Client: My target is the molybdopterin synthase sulfur carrier subunit from Chloroflexota.

Target sequence: MGGIRVLDITVLYFAAYREQSGKTTEKFSLTEASILSDLIDTVLKSHPQIKCSKDRMVAAVNEEYQLHNYPLKNGDMVALIPPVSGGQINQE

Starting nanobody: EVQLVESGGGLVQAGGSLGLSCSASGLTISKDLMGWYRQAPGKQREFVARIIGKSFTGYADTVKGRFTISRDNAKNTVYLQMNSLKPEDTAVYYCSSLSPRGQEYWGQGTLVTVSS

Predicted complex (target, then binder):
């Protein structure tokens, strides 16, 4: 079949992101040649309640932390891991 | 048994420098997100710095440009170099590890006191 090829990606939400997204996991379909940055964009658009700027978001692909330019492959498992408990507080 | 042990804390005058170390045993830190946090008396624990891999670092705005996080995977150790210290940097500093699978460990902390 010579159709458009997509990547099926599973996102795992941890800690505060689980609460903010309302999900433990979620499946996304992205175009072939998508990178981790594209997935993060899609997640943040789908879940505006997630309190993290794109450039600060930390992700692990298949249990390995990766930079945002990492090319995704079909079936990748992407964990979104917030800063550890206590979070980040701006100065007063 | 997993342990993170911080060292290098002490008393230092404002404007001075201090280096902290965090040694890991019972786990290999090379794949983990390693971080430093601090807690001043009467305040919530706050993020200071993190490192992923060789060069993916992040810092709290209050320490950016003064503090440097680094790691030595051969020694299974993470460092925090603190320069231009201020009294506001006085806190107990904690090392943390976070695996890509979400397993989190904390050290017991090391006290840094910055006198004016």
């Amino acid at each position: 079949m010579g159709g458009i090829r997509v990547l099926d990606i599973t996102v795992l939400y941890f800690a505060a992101y689980r609460e903010q997204s309302g999900k433990t996991t979620e499946k996304f379909s992205l175009t072939e040649a998508s990178i981790l940055s594209d997935l993060i964009d899609t997640v943040l658009k789908s879940h505006p309640q997630i309190k993290c700027s794109k450039d600060r978001m930390v992700a692990a692909v298949n249990e390995e932390y990766q930079l945002h330019n990492y090319p995704l492959k079909n079936g990748d498992m992407v964990a979104l891991i917030p800063p550890v408990s206590g979070g980040q507080i701006n100065q007063e | 048994e997993v342990q993170l042990v911080e060292s290098g804390g002490g008393l230092v005058q404002a404007g001075g420098s201090l280096g902290l170390s965090c040694s890991a045993s019972g786990l290999t830190i090379s794949k983990d997100l390693m971080g430093w946090y601090r807690q001043a008396p009467g305040k919530q624990r706050e993020f200071v710095a993190r490192i992923i891999g060789k060069s993916f670092t992040g810092y709290a705005d209050t320490v950016k440009g003064r503090f440097t996080i680094s790691r030595d995977n051969a020694k299974n150790t993470v460092y925090l170099q603190m320069n231009s210290l201020k009294p506001e940097d006085t806190a107990v500093y904690y090392c943390s590890s976070l695996s890509p699978r979400g397993q989190e460990y904390w050290g017991q902390g090391t006290l840094v006191t910055v006198s004016s």

Where is the site?

Consultant: It spans strands, loops, a helical stretch and the C-terminal tail. All structures and binding effects here are predicted from modelled interfaces, not measured. Numbering is sequential along each chain, without an antibody scheme.

Client: Briefly, what does the nanobody substitution p.Gly58Arg do to binding?

Consultant: It greatly improves predicted binding. The starting nanobody has no reliable pose. Arg58, in CDR2, makes a salt bridge and a backbone hydrogen bond with target Asp55, and lies against Glu92 and the like-charged Arg56. This mutant becomes the working design.

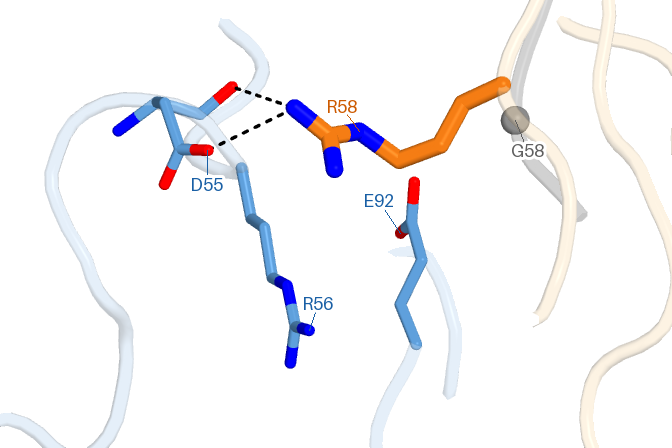
p.Gly58Arg with target Asp55, Arg56 and Glu92; in close-ups, old side chains are gray, new ones orange and target residues blue. Here and below, any dashes link polar atoms that lie close in one sampled model; some don't hold up in repeat predictions, and the text doesn't count them.

Client: Can p.Leu98Ile be regarded as beneficial?

Consultant: No, it is predicted to be inconsequential. This CDR3 residue still touches target Ile81 and bonds to Tyr65 through its backbone, while trading Pro83 for Val84. Leucine stays.

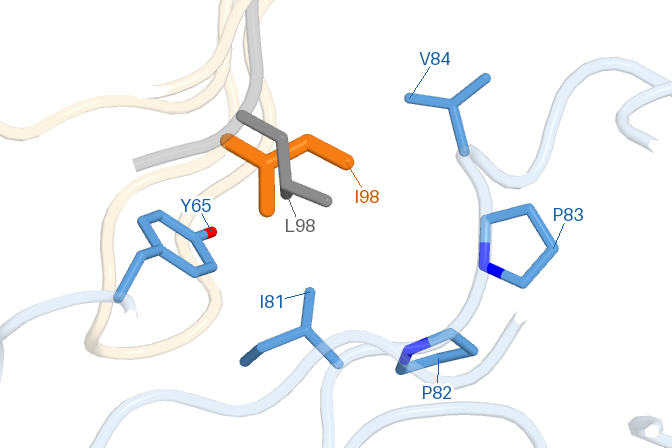
p.Leu98Ile with target Tyr65, Ile81, Pro83 and Val84.

Client: Is the p.Ser99Leu mutant stronger or weaker than the working design?

Consultant: Much weaker, by prediction. Ser99 in CDR3 makes a backbone hydrogen bond to target Tyr65, whereas leucine leaves no dependable pose. Its bulk may not fit, so serine stays.

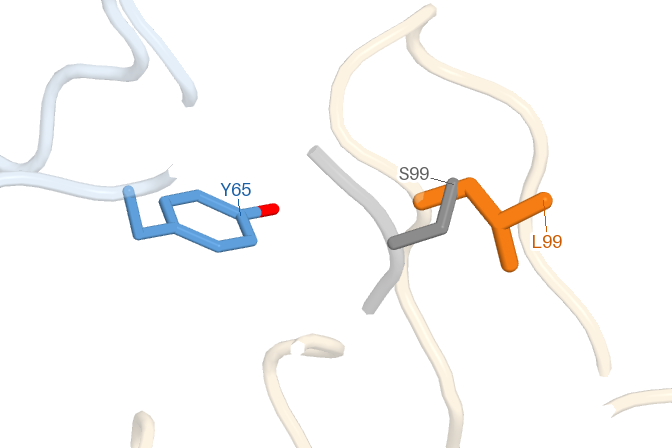
p.Ser99Leu with target Tyr65.

Client: If p.Gly53Val were made, would binding suffer?

Consultant: No, predicted binding would improve. Gly53 in CDR2 has no lasting contact, while valine nestles against target Tyr65 and Leu67. That hydrophobic packing apparently outweighs losing Ile52's contacts and the salt bridge from Lys31 to target Glu64. Val53 joins the working design.

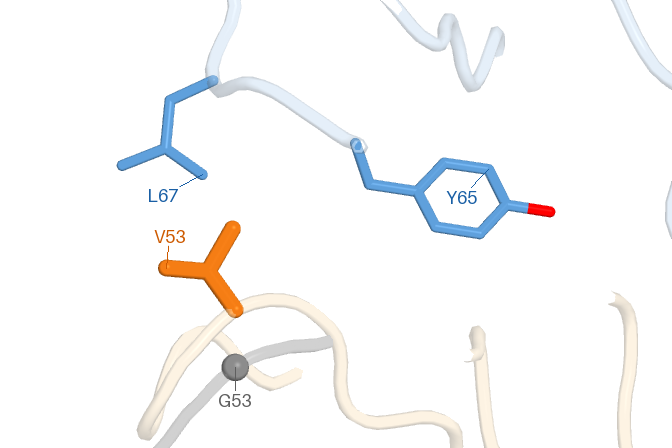
p.Gly53Val with target Tyr65 and Leu67.

Client: Do p.Ile29Val and p.Arg58Asp together reduce affinity?

Consultant: Yes, they reduce predicted affinity. Neither residue at CDR1 position 29 steadily touches the target. Asp58 pairs with target Arg56 instead of Asp55, and the pose shifts. Charge reversal is the likelier cause, though it isn't isolated. Neither is kept.

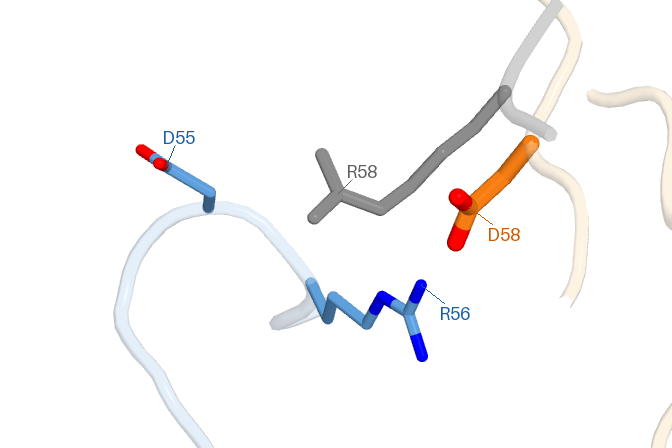
p.Arg58Asp with target Asp55 and Arg56.

Client: Which way does p.Lys31Leu shift affinity?

Consultant: Downward; affinity likely drops sharply. Both side chains at this CDR1 position only graze target Tyr65, so the contacts don't explain it. Lysine stays.

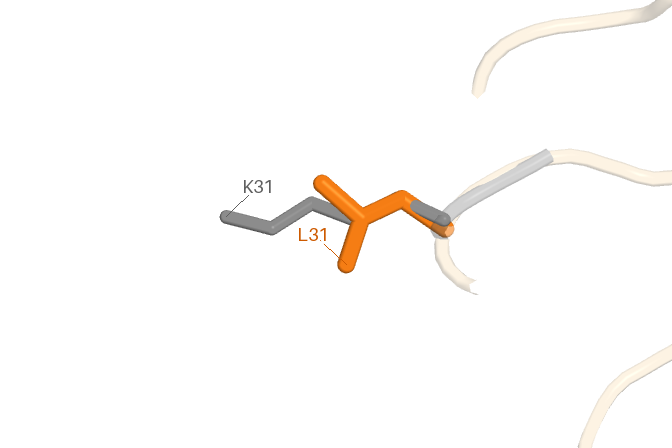
p.Lys31Leu, with no target residue close enough to draw.

Client: Briefly, p.Arg50Tyr and binding?

Consultant: Essentially no predicted effect. Arg50 in CDR2 skims target Arg56 and Val58. Tyrosine rests on Val58 and Pro83, but the added packing brings no clear benefit, so arginine stays.

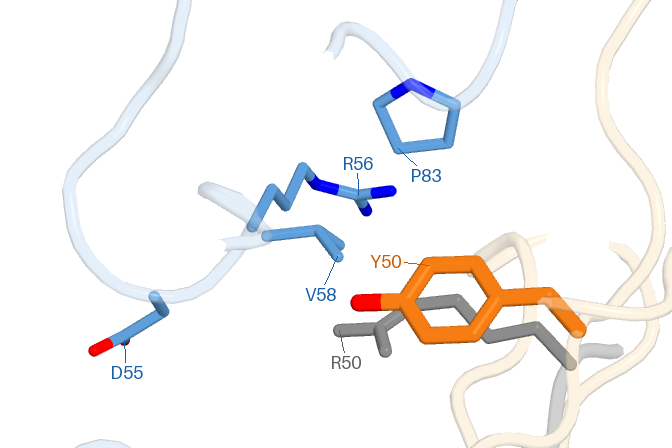
p.Arg50Tyr with target Arg56, Val58 and Pro83.

Client: Can p.Leu98Ile with p.Gly102Ala be regarded as beneficial?

Consultant: Yes, the pair is predicted to be beneficial. In CDR3, Ile98 trades target Ile81 and Pro83 for Val84, while Ala102 settles on Phe14, which glycine hardly reached. Nanobody Tyr37 gains a hydrogen bond to target Glu92, and Glu104 meets Val84. Ile98 alone was neutral in an earlier design, which hints at alanine's methyl group without isolating it. Both enter the working design.

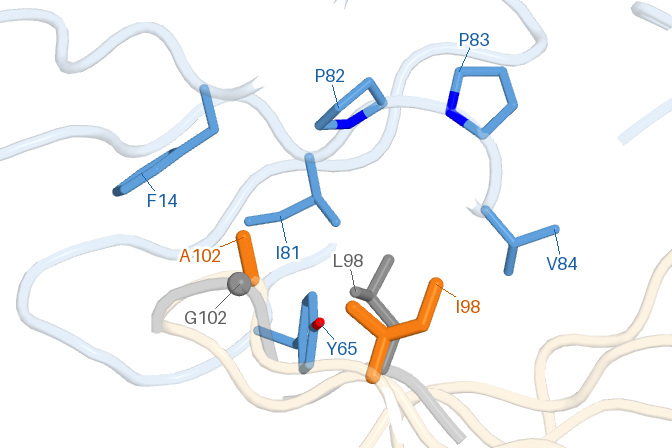
p.Leu98Ile and p.Gly102Ala with target Phe14, Ile81, Pro83 and Val84.

Client: Is the p.Arg58Met mutant stronger or weaker?

Consultant: Far weaker, the predictions say. Methionine is long but uncharged, so the salt bridge to target Asp55 disappears, leaving only glancing contacts. Nanobody Tyr37 and Phe47 also lose target Glu92 and Gln91, respectively. Length alone seems insufficient, and arginine stays.

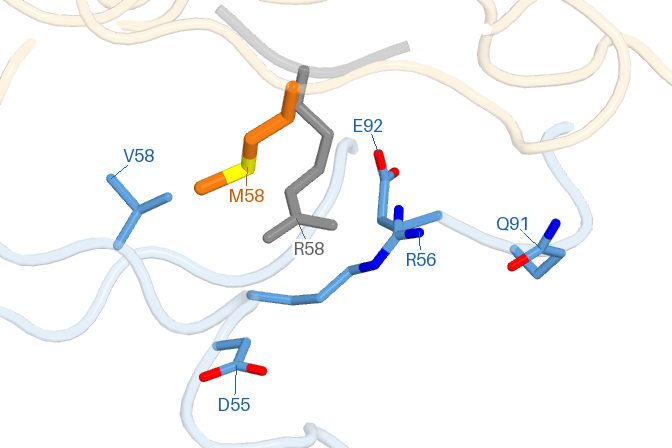
p.Arg58Met with target Asp55, Arg56, Val58 and Glu92.

Client: With p.Phe56Ser, would binding suffer?

Consultant: No, it is expected to hold steady. Phe56 in CDR2 leans on target Leu67, which serine only brushes. That contact seems dispensable, but with no gain, phenylalanine stays.

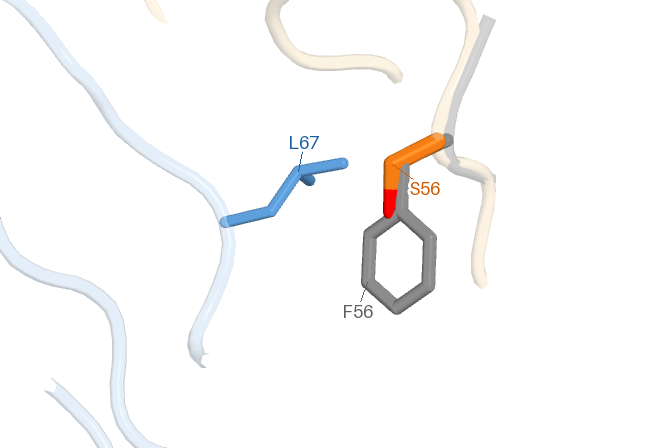
p.Phe56Ser with target Leu67.

Client: Do p.Arg58Tyr and p.Pro100Ile together reduce affinity?

Consultant: Yes, predicted affinity falls steeply, and no credible pose remains. The pair removes the arginine that bridges to target Asp55 and the CDR3 proline that sits against target Glu63 and Tyr65. Either could be responsible, and both are dropped.

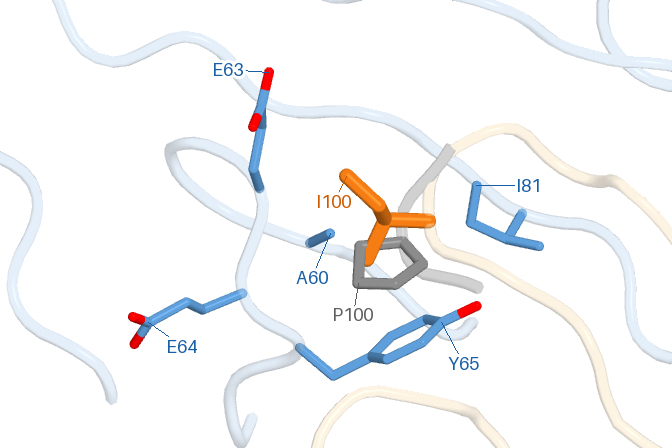
p.Pro100Ile with target Ala60, Glu63, Tyr65 and Ile81.

Client: Which way does p.Lys54Gly shift affinity?

Consultant: Neither way; affinity is likely unchanged. This CDR2 position makes no consistent target contact with either residue, so there seems little to lose. Lysine stays.

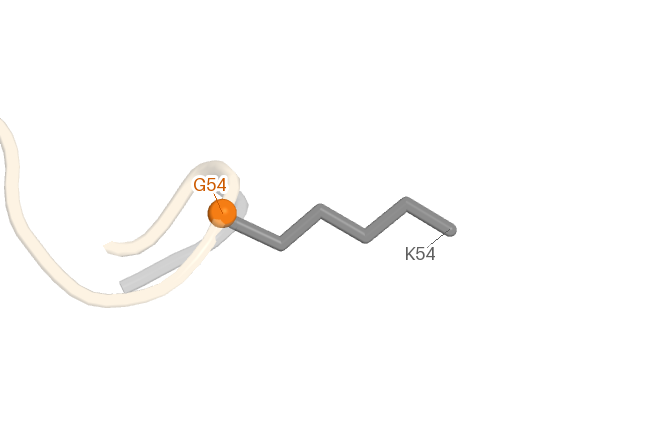
p.Lys54Gly, with no target residue near enough to show.

Client: Briefly, p.Arg58Ala with p.Pro100Lys?

Consultant: They severely impair predicted binding, leaving no reliable pose. Alanine cannot bridge to target Asp55, and lysine lacks the ring that lay on target Glu63 and Tyr65. Any attraction between lysine and the nearby glutamates apparently fails to compensate. Neither is kept.

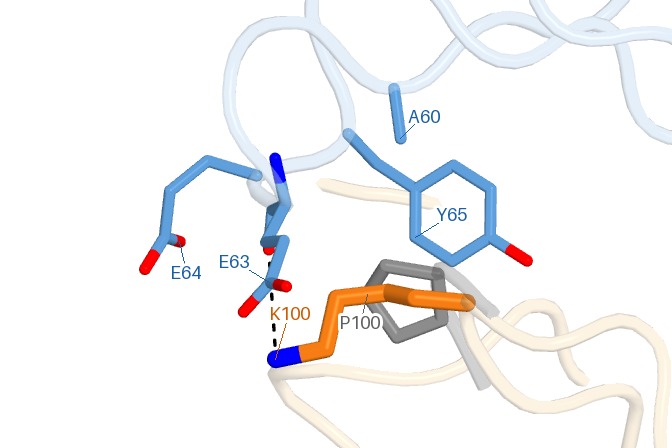
p.Pro100Lys with target Glu63, Glu64 and Tyr65.

Client: Can p.Leu33Ser with p.Ile52Tyr be regarded as beneficial?

Consultant: No, the pair is predicted to be highly detrimental, with no settled pose. Leu33 in CDR1 covers target Tyr65, and Ile52 in CDR2 just reaches target Val58. Serine may give up hydrophobic packing, or tyrosine may crowd the interface. Both are dropped.

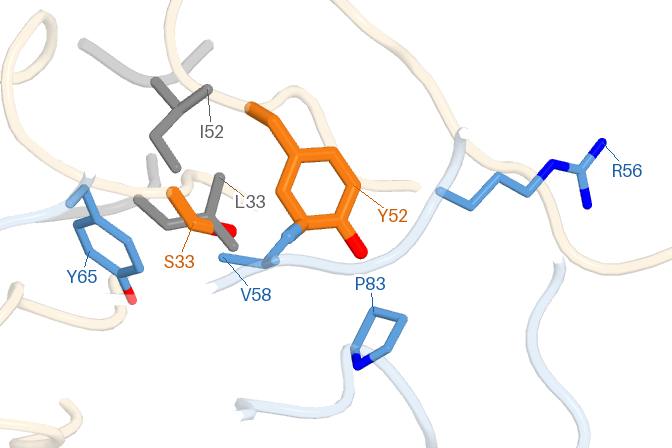
p.Leu33Ser and p.Ile52Tyr with target Val58 and Tyr65.

Client: Is the mutant with p.Arg50Met and p.Ser99Ala stronger or weaker?

Consultant: Much weaker in the model, which finds no convincing pose. Arg50 only skirts target Arg56, Val58 and Glu92, and alanine could in principle keep Ser99's backbone bond to target Tyr65. Serine's hydroxyl may help shape the loop, but the substitutions can't be separated. Neither is kept.

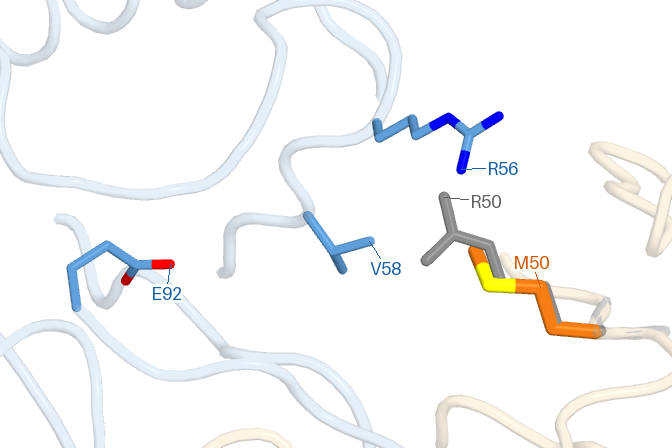
p.Arg50Met with target Arg56, Val58 and Glu92.

Client: If p.Ser99Phe were made, would binding suffer?

Consultant: Yes, predicted binding would suffer badly. The backbone bond to target Tyr65 survives, but nanobody Tyr37 loses target Glu92. As with leucine, a large hydrophobic group replacing serine may disturb how CDR3 sits. Serine stays.

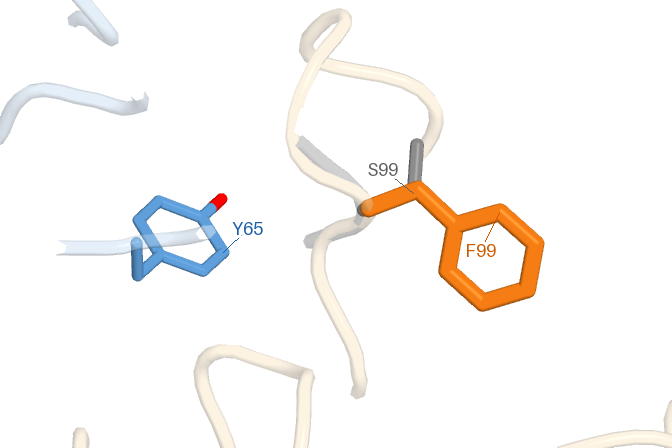
p.Ser99Phe with target Tyr65.

Client: Does p.Pro100Phe reduce affinity?

Consultant: Yes, it greatly reduces predicted affinity. Phenylalanine keeps target Glu63 but loses Tyr65, and neighbouring Arg101 stops packing against Glu63. Proline's compact, rigid ring probably holds the loop in a suitable shape, so it stays.

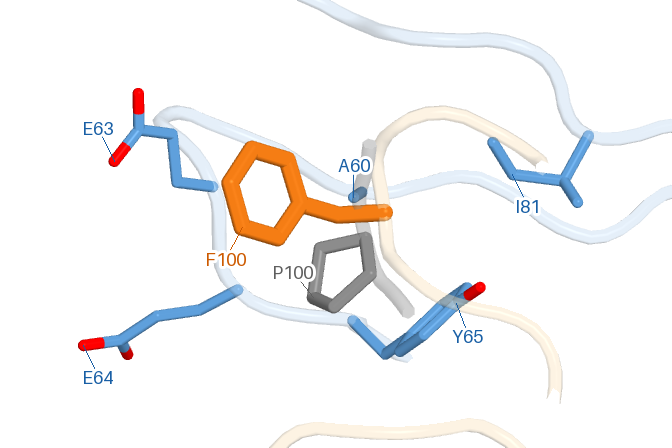
p.Pro100Phe with target Glu63 and Tyr65.

Client: Which design is best overall?

Consultant: The one carrying p.Gly53Val, p.Gly58Arg, p.Leu98Ile and p.Gly102Ala. It is predicted to bind far better than the starting nanobody, with a confidently modelled interface.

Final sequence: EVQLVESGGGLVQAGGSLGLSCSASGLTISKDLMGWYRQAPGKQREFVARIIVKSFTRYADTVKGRFTISRDNAKNTVYLQMNSLKPEDTAVYYCSSISPRAQEYWGQGTLVTVSS

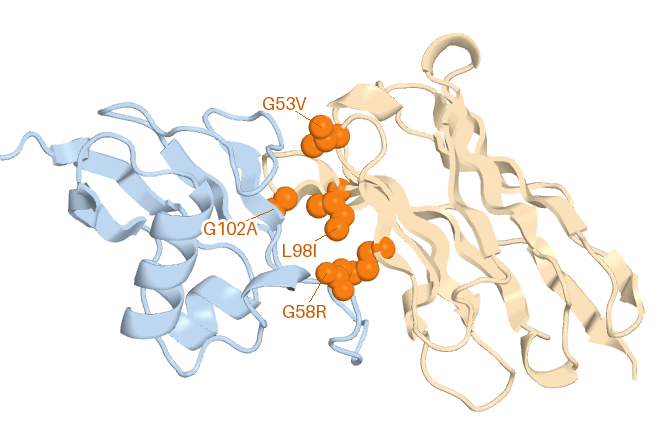
The final complex, with the target pale blue, the nanobody pale orange and side chains that differ from the start as orange spheres.

Client: What does this target want from a binder?

Consultant: The predictions favor arginine at nanobody position 58, facing target Asp55. They also favor surrounding target Tyr65 with modest nonpolar side chains, Leu33, Val53 and Pro100, plus backbone hydrogen bonds from Ile98 and Ser99. Ile98 and Ala102, favored as a pair, meet target Val84 and Phe14, while Arg101 forms a salt bridge with target Glu63.

The target's tail is held by nanobody Tyr37, Arg45, Phe47, Glu104 and Trp106, with aromatic packing and hydrogen bonds to target Ser85 and Glu92, though none of these was varied.

Positions 54 and 56 appear tolerant, and 50 accepts tyrosine. The predictions argue against removing the positive charge at 58, putting bulky hydrophobic residues at 99, replacing Pro100, or swapping Lys31 for leucine, however slight its contact looks.